Engineer: We have a nanobody designed against a DUF2383 domain-containing protein from Uliginosibacterium. The target sequence is: MSLRAEADLIKAVALTLQHAITTSEQFQGSNPALRKFADREIKKNRSRLLKLGKRVPENIPPVRQLAIAPDNEQSYVRAMLRNHARLLELIEHGSGLPLSADIKRTMEALSSNANAERTFLYTMEKS

The starting design is: QVQLQESGGGLVQAGGSLRLSCTVSGRDFKDGAMGWFRQAAGKGREFVAAMFWLYGAKYHTDSVKGRFTISKDSAKNTMYLQMNSLKPEDTAVYYCAHLSYYGNVRDSEGYDNWGQGTQVTVSS

This is the structural model for those sequences.
Amino acid sequence: MSLRAEADLIKAVALTLQHAITTSEQFQGSNPALRKFADREIKKNRSRLLKLGKRVPENIPPVRQLAIAPDNEQSYVRAMLRNHARLLELIEHGSGLPLSADIKRTMEALSSNANAERTFLYTMEKS
Amino acid sequence: QVQLQESGGGLVQAGGSLRLSCTVSGRDFKDGAMGWFRQAAGKGREFVAAMFWLYGAKYHTDSVKGRFTISKDSAKNTMYLQMNSLKPEDTAVYYCAHLSYYGNVRDSEGYDNWGQGTQVTVSS
Repeated sequence: MSLRAEADLIKAVALTLQHAITTSEQFQGSNPALRKFADREIKKNRSRLLKLGKRVPENIPPVRQLAIAPDNEQSYVRAMLRNHARLLELIEHGSGLPLSADIKRTMEALSSNANAERTFLYTMEKS
Repeated sequence: QVQLQESGGGLVQAGGSLRLSCTVSGRDFKDGAMGWFRQAAGKGREFVAAMFWLYGAKYHTDSVKGRFTISKDSAKNTMYLQMNSLKPEDTAVYYCAHLSYYGNVRDSEGYDNWGQGTQVTVSS
């Protein structure tokens, strides 16, 4: 087992959170519930990245601005569903690793929050 | 955990109004969805309305659209169901509930925390 396995997980999670921020920053739709969701995604994931940044190697490349921003509400919802699916996949893979206690707690909180947000996103997708 | 307490039920004549309240406490209750369900005698629990506390999106079953309105007061951590133009078929025990995990907001089986219920009786 390698110390790099935890660091690789943290880096992959951090990149996924950066994608969520960039996607939400580029969303220009006017649906009030989605606007509130996007604004909260930006704020909380910036806070999470600051905390995770203390545990990752320097030079995590910034997520480049999307070549095509989400151009409607449905494209935004689908992009965020894909993002959350990736996040949950990474956390599930990481559950088989010997993680430090604070990272394990962080991943569990991310997983719980991502599942609650998937409920909202699926509900918006079907509206 | 999330704890829920309903109030505001009672007896009312058809055409009348009631406002149900659900006081909510606990950590992270604002994540996920809040719902109202009702159960008439001898029947299963039926979806009435739901909302996402943080995002403001609201959903009502077709038979109550235009008559019932789900809302909240964030200062009081209280969810409401304003019920107008009540009909005898609205007679039921009304439950508030919280869905903290992944699930369908219209499906009672996904909700993991429930209030005790409050009786609403609509006479003709």

How does it sit?

Analyst: It lies against a helical surface of the target. In the binder's CDR2, Phe52 rests on target Thr119, Phe120 and Thr123, and Tyr55 covers target Ala33, Phe37 and Phe120. In the same loop, Leu54 meets target Arg40 and Tyr59 meets target Thr123. In CDR3, Tyr102 lies across target Asn115, Arg118, Thr119 and Tyr122, while its neighbours Tyr101 and Gly103 make backbone hydrogen bonds to target Thr119.

Numbering is sequential along each chain, with no antibody scheme. Every structure and binding outcome here comes from computation rather than experiment.

Engineer: The first step is G32T/L54R. What happens?

Analyst: Predicted binding is far weaker, so the start remains the running best. Gly32 in CDR1 only grazes target Ala116, and binder Leu54 lies against target Arg40. The variant has no reliable pose. Threonine may crowd the helix, or the new arginine may repel Arg40, but this step cannot separate the two.

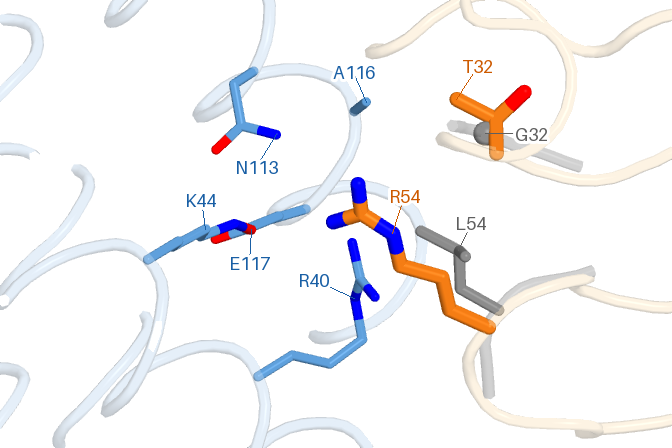
G32T/L54R is laid onto the earlier pose, with old side chains gray, new ones orange, and target residues including Arg40 and Ala116 blue. The close-ups each come from a single predicted structure, whose polar contacts are dashed; the discussion ignores those that don't recur across predictions.

Engineer: What about G32F/Y55R?

Analyst: The modelled interface deteriorates sharply, and the binder cannot be placed with confidence. Its position 32 gains a bulky ring beside target Ala116, while its position 55 trades an aromatic ring for a positive charge beside target Phe37 and Phe120. Either change could be responsible.

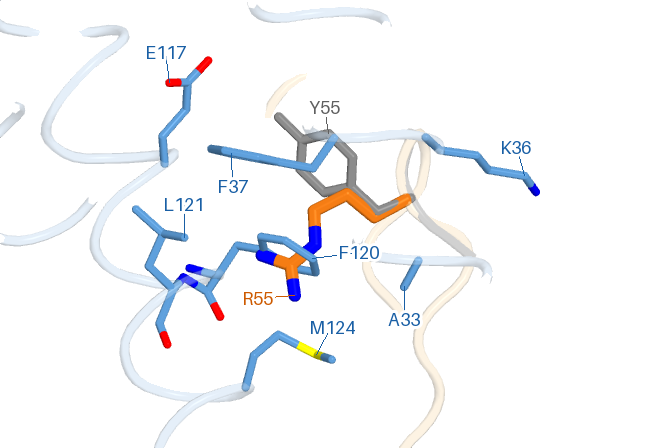
Y55R is overlaid on the earlier pose near target Ala33, Lys36, Phe37 and Phe120.

Engineer: And V105I?

Analyst: Predicted binding is stronger, and this becomes the running best. Val105 in CDR3 hardly reaches target Thr119 and Thr123, whereas isoleucine packs against Thr123. The extra carbon probably closes a small gap while keeping the branched, nonpolar character of valine.

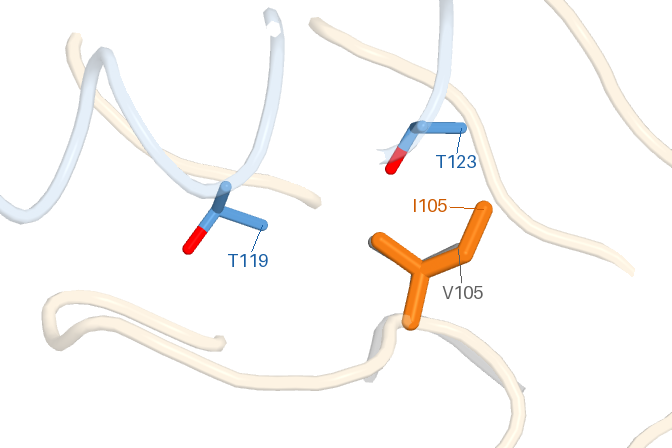
V105I is shown beside target Thr119 and Thr123.

Engineer: With Ile105 in the binder, what does Y102F do?

Analyst: The modelled interface improves, so Y102F is carried forward too. This CDR3 ring lies against target Asn115, Arg118, Thr119 and Tyr122 both before and after, so the contacts don't explain the gain. One possibility is that tyrosine's hydroxyl is partly shielded from water without finding a good partner.

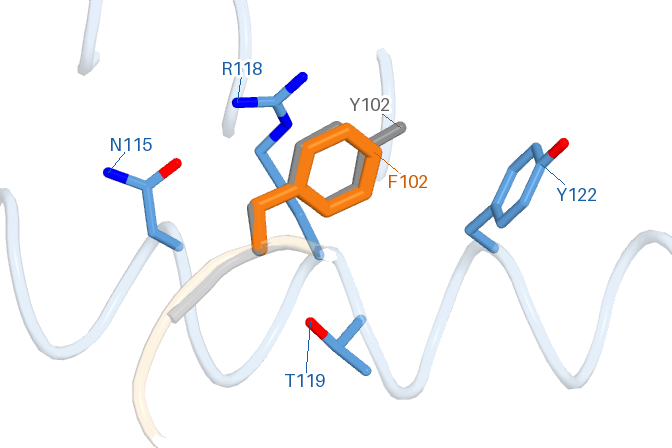
Y102F is shown with target Asn115, Arg118, Thr119 and Tyr122.

Engineer: How does Y55V/G103Y fare?

Analyst: It gives far weaker predicted binding, with no dependable pose. In the running best, binder Tyr55 spans target Ala33, Lys36, Phe37 and Phe120, a patch that valine is probably too short to cover. Tyrosine in place of binder Gly103 could also disturb the backbone hydrogen bond to target Thr119. Neither change is isolated here.

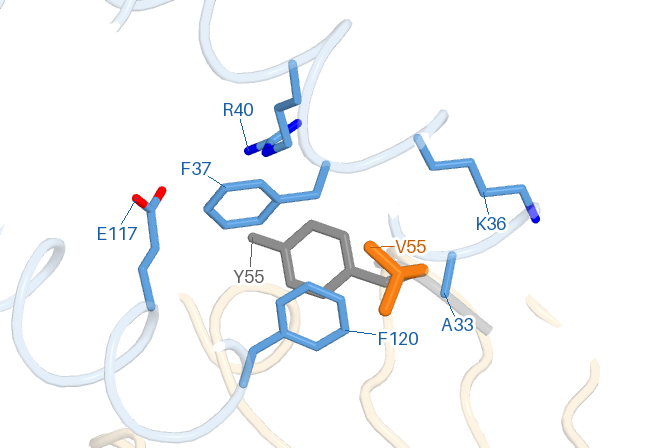
Y55V is laid onto the earlier pose near target Ala33, Lys36, Phe37 and Phe120.

Engineer: What comes of F52Q?

Analyst: The modelled interface deteriorates greatly, and no convincing placement emerges. Binder Phe52 sits against target Thr119, Phe120 and Thr123, whose methyl groups and ring suit a flat, nonpolar partner. Glutamine is polar and flexible, and presumably cannot supply that surface.

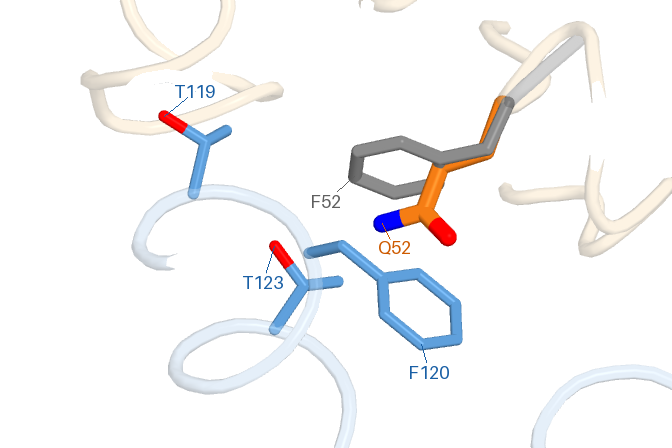
F52Q is overlaid on the earlier pose beside target Thr119, Phe120 and Thr123.

Engineer: Next is G32D.

Analyst: Predicted binding is much weaker, and the pose is uncertain. This time the change at binder Gly32 stands alone, so the position matters despite its faint contact with target Ala116. Nearby target Glu117 might repel aspartate, but a lack of room, or a loop shape that needs glycine, would also fit the threonine and phenylalanine variants.

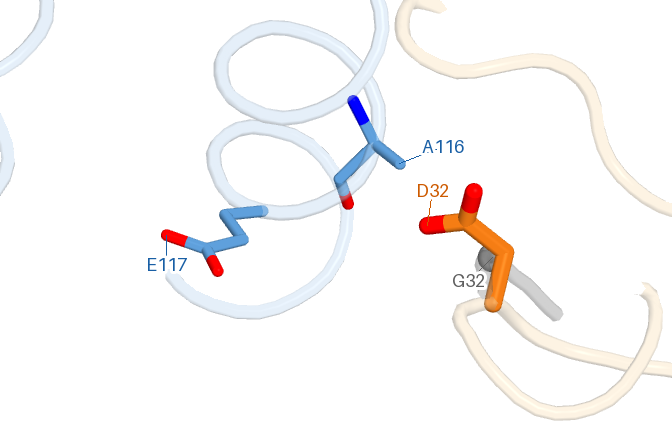
G32D is placed on the earlier pose next to target Ala116 and Glu117.

Engineer: And F52L?

Analyst: Predicted binding is far weaker here too, without a trustworthy pose. Leucine keeps binder position 52 nonpolar, so hydrophobicity alone seems insufficient. Taken with the glutamine result, this suggests that target Thr119, Phe120 and Thr123 favor the size and flat shape of the ring.

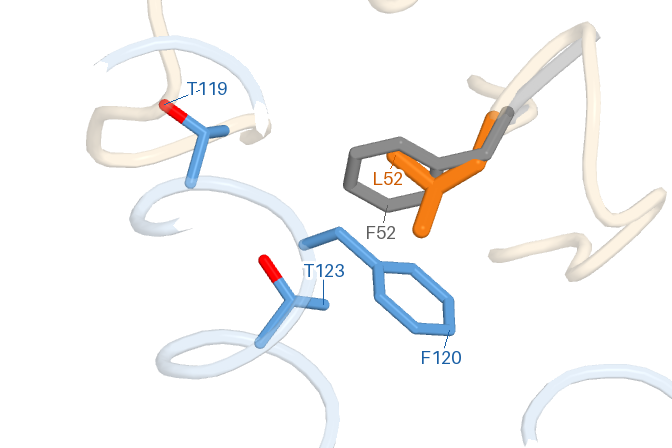
F52L is laid onto the earlier pose with target Thr119, Phe120 and Thr123.

Engineer: What does D31L give?

Analyst: A large deterioration of the modelled interface, with the binder's placement left unresolved. Asp31 in CDR1 only brushes target Arg40, Asn113 and Ala116. Those surroundings are mostly polar, so leucine may be poorly accommodated, and it gives up any attraction between the acid and Arg40.

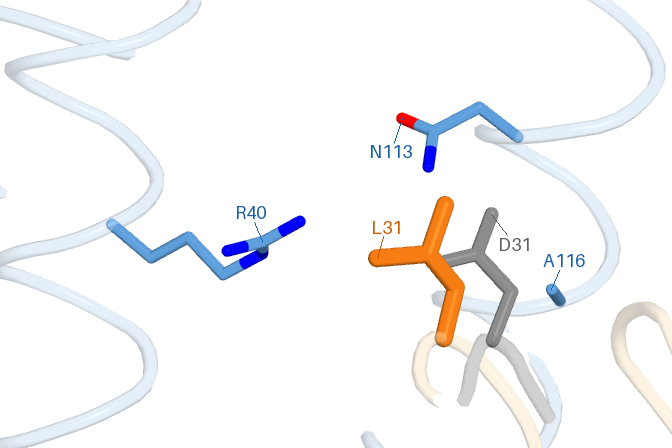
D31L is overlaid on the earlier pose near target Arg40, Asn113 and Ala116.

Engineer: How about Y55F?

Analyst: Predicted binding is about the same, and the running best keeps Tyr55. Phenylalanine retains the contacts with target Ala33, Lys36, Phe37 and Phe120, and adds Arg40 without evident benefit. The ring appears to do the work at this position, with little help from the hydroxyl.

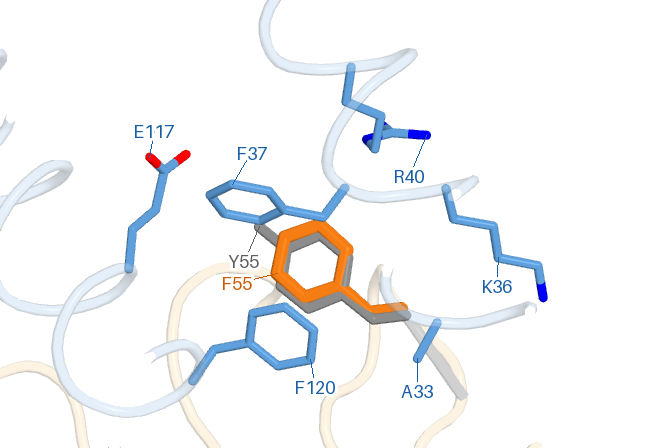
Y55F is shown among target Ala33, Lys36, Phe37, Arg40 and Phe120.

Engineer: The next step is D31E/Y101N.

Analyst: The modelled interface improves, and both changes join V105I/Y102F in the running best. Binder Glu31 forms a hydrogen bond to target Asn113, which aspartate scarcely reaches, plausibly because glutamate carries the same charge on a longer arm. In CDR3, Asn101 gives up the tyrosine's packing against target Asn115 but keeps the backbone hydrogen bond to target Thr119. The new bond is an appealing explanation, though the gain belongs to the pair.

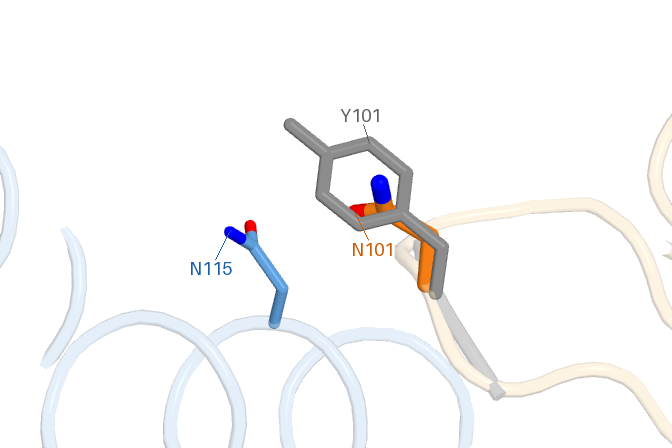
Y101N is shown beside target Asn115.

Engineer: From there, what about F102D?

Analyst: Predicted binding becomes far weaker, and no pose is well supported. Binder Phe102 covers target Asn115, Arg118, Thr119 and Tyr122. An acid might look like a partner for Arg118, but arginine also offers a broad surface for a ring, and a short, charged aspartate probably cannot replace that packing.

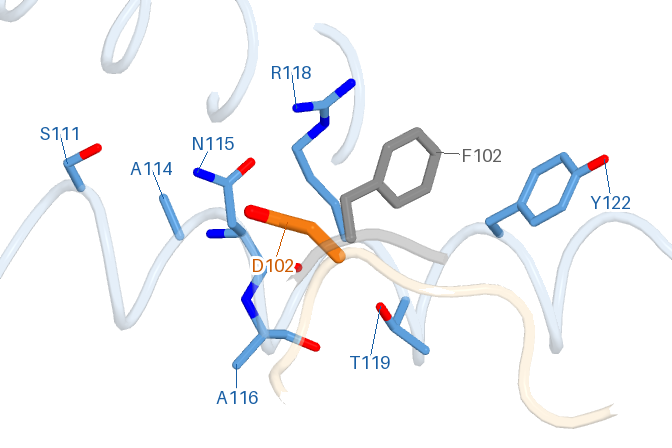
F102D is laid onto the earlier pose near target Asn115, Arg118, Thr119 and Tyr122.

Engineer: And F52I/L99S?

Analyst: The modelled interface deteriorates severely, leaving no credible pose. The binder loses its Phe52 ring against target Thr119, Phe120 and Thr123, while Leu99 in CDR3, which also contacts Thr119, shrinks to a polar serine. The result agrees with the other replacements of Phe52, so it says little about Leu99 alone.

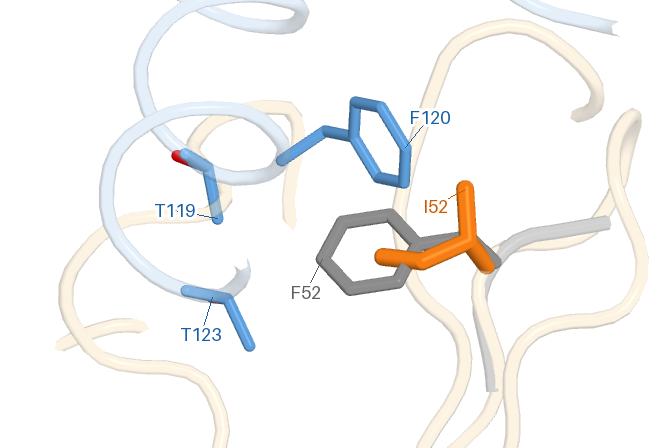
F52I is overlaid on the earlier pose beside target Thr119, Phe120 and Thr123.

Engineer: What happens with F102P?

Analyst: Predicted binding is weaker. Proline still touches target Asn115 and Arg118 but loses Thr119 and Tyr122, and binder Gly103 loses its backbone hydrogen bond to target Thr119. Proline restricts the backbone, so it may reshape the loop as well as covering less surface.

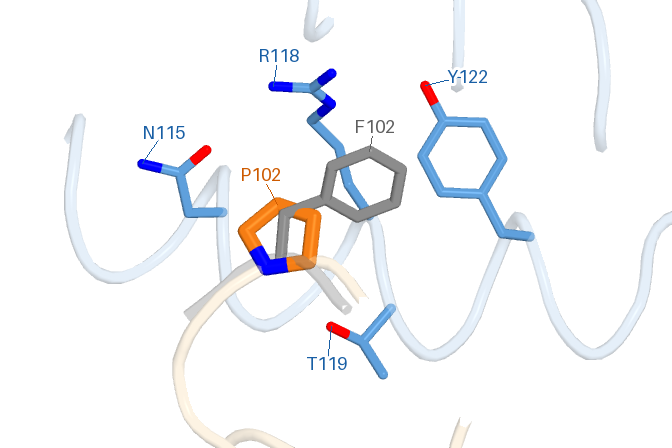
F102P is shown with target Asn115, Arg118, Thr119 and Tyr122.

Engineer: How does Y55W/F102M compare?

Analyst: The modelled interface deteriorates. Binder Trp55 keeps the tyrosine's contacts and adds target Arg40, while binder Met102 holds target Arg118 and Tyr122 but loses Asn115 and Thr119. That loss points toward methionine, although a cost from the larger tryptophan cannot be excluded.

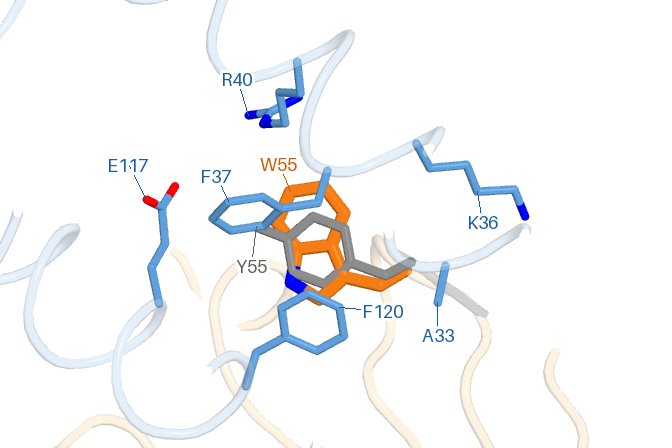
Y55W is shown among target Ala33, Lys36, Phe37, Arg40 and Phe120.

Engineer: What about F102Y/G103L?

Analyst: Predicted binding is far weaker, and the CDR3 contacts rearrange. Binder Leu103 now lies against target Arg118 and Tyr122, while binder Tyr102 trades the ring's packing for a backbone hydrogen bond to target Thr119. Binder positions 101 and 103 both lose their bonds to that threonine, though Asn101 gains contact with target Asn115. Since Tyr102 packs normally in the starting design, replacing the glycine is the likelier cause of the shift.

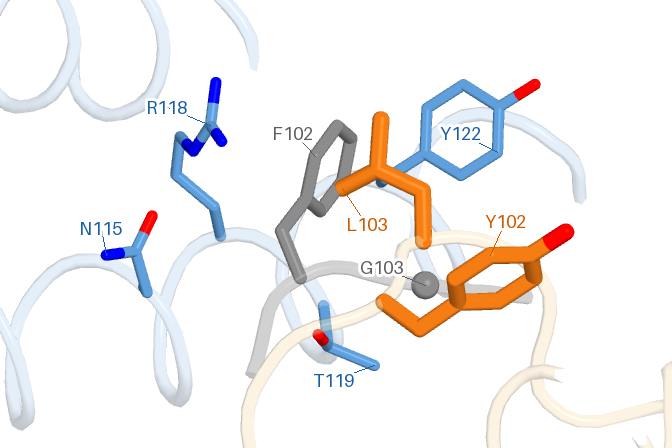
F102Y/G103L is shown beside target Asn115, Arg118, Thr119 and Tyr122.

Engineer: And F102Y/I105F?

Analyst: The modelled interface deteriorates greatly. Binder Phe105 still meets target Thr123, but binder Tyr102 keeps only target Arg118 and Tyr122, and binder Leu99 comes away from target Thr119. A ring at 105 may be bulky enough to lift the loop, with the return to tyrosine perhaps adding to the cost.

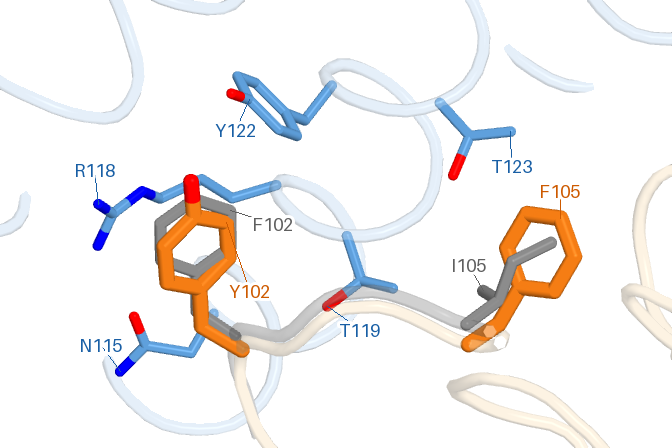
F102Y/I105F is shown with target Asn115, Arg118, Thr119, Tyr122 and Thr123.

Engineer: What does Y59R do?

Analyst: Predicted binding is essentially unchanged, so the binder keeps Tyr59. Arginine preserves the packing against target Thr123 and adds a hydrogen bond to its backbone. Elsewhere, binder Tyr55 gains target Arg40, and binder Asn104 gains target Tyr122. The extra contacts bring no clear benefit, perhaps because fixing a flexible, charged side chain in place has its own cost.

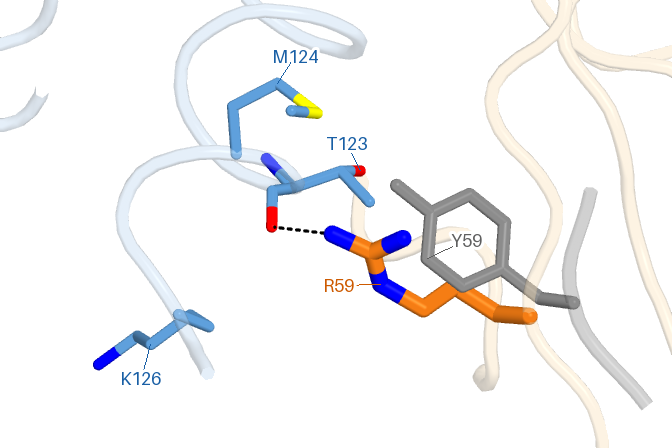
Y59R is shown near target Thr123, Met124 and Lys126.

Engineer: Which design is best overall?

Analyst: The one carrying D31E/Y101N/Y102F/V105I. Its predicted binding is far stronger than that of the start, and its interface is modelled with confidence. Its sequence is: QVQLQESGGGLVQAGGSLRLSCTVSGRDFKEGAMGWFRQAAGKGREFVAAMFWLYGAKYHTDSVKGRFTISKDSAKNTMYLQMNSLKPEDTAVYYCAHLSNFGNIRDSEGYDNWGQGTQVTVSS

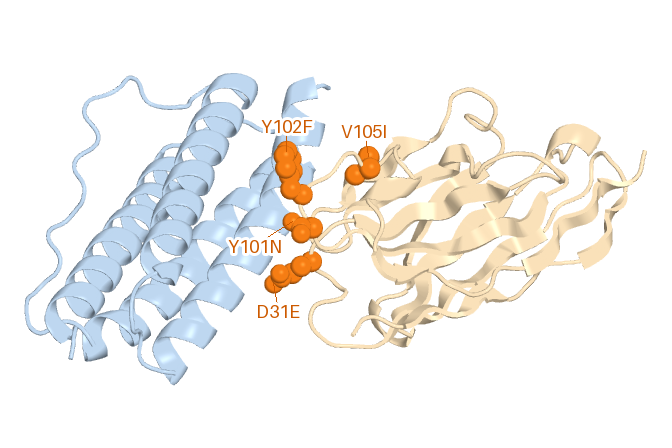
The whole final complex is shown with the target pale blue, the binder pale orange, and side chains that differ from the start as orange spheres.

Engineer: So what does this target want from a binder?

Analyst: The predictions favor aromatic rings at binder positions 52, 55 and 102. At 52, phenylalanine suits target Thr119, Phe120 and Thr123, and even leucine is a poor substitute. At 55, tyrosine and phenylalanine serve about equally against target Ala33, Lys36, Phe37 and Phe120. At 102, phenylalanine is preferred to tyrosine, proline or aspartate for covering target Asn115, Arg118, Thr119 and Tyr122.

Around those rings, they favor a CDR3 that lies close to target Thr119, with backbone hydrogen bonds from binder positions 101 and 103 and packing from Leu99. Against target Thr123, isoleucine is preferred to valine at binder position 105, while position 59 accepts tyrosine or arginine. Binder Glu31, reaching target Asn113, is favored together with binder Asn101.

They argue against removing the binder's rings, or placing leucine at its position 31 or aspartate at 32. Keeping binder Gly32, Gly103 and Leu54 and avoiding a ring at 105 also looks prudent, although the evidence at 54, 103 and for that ring comes only from paired changes.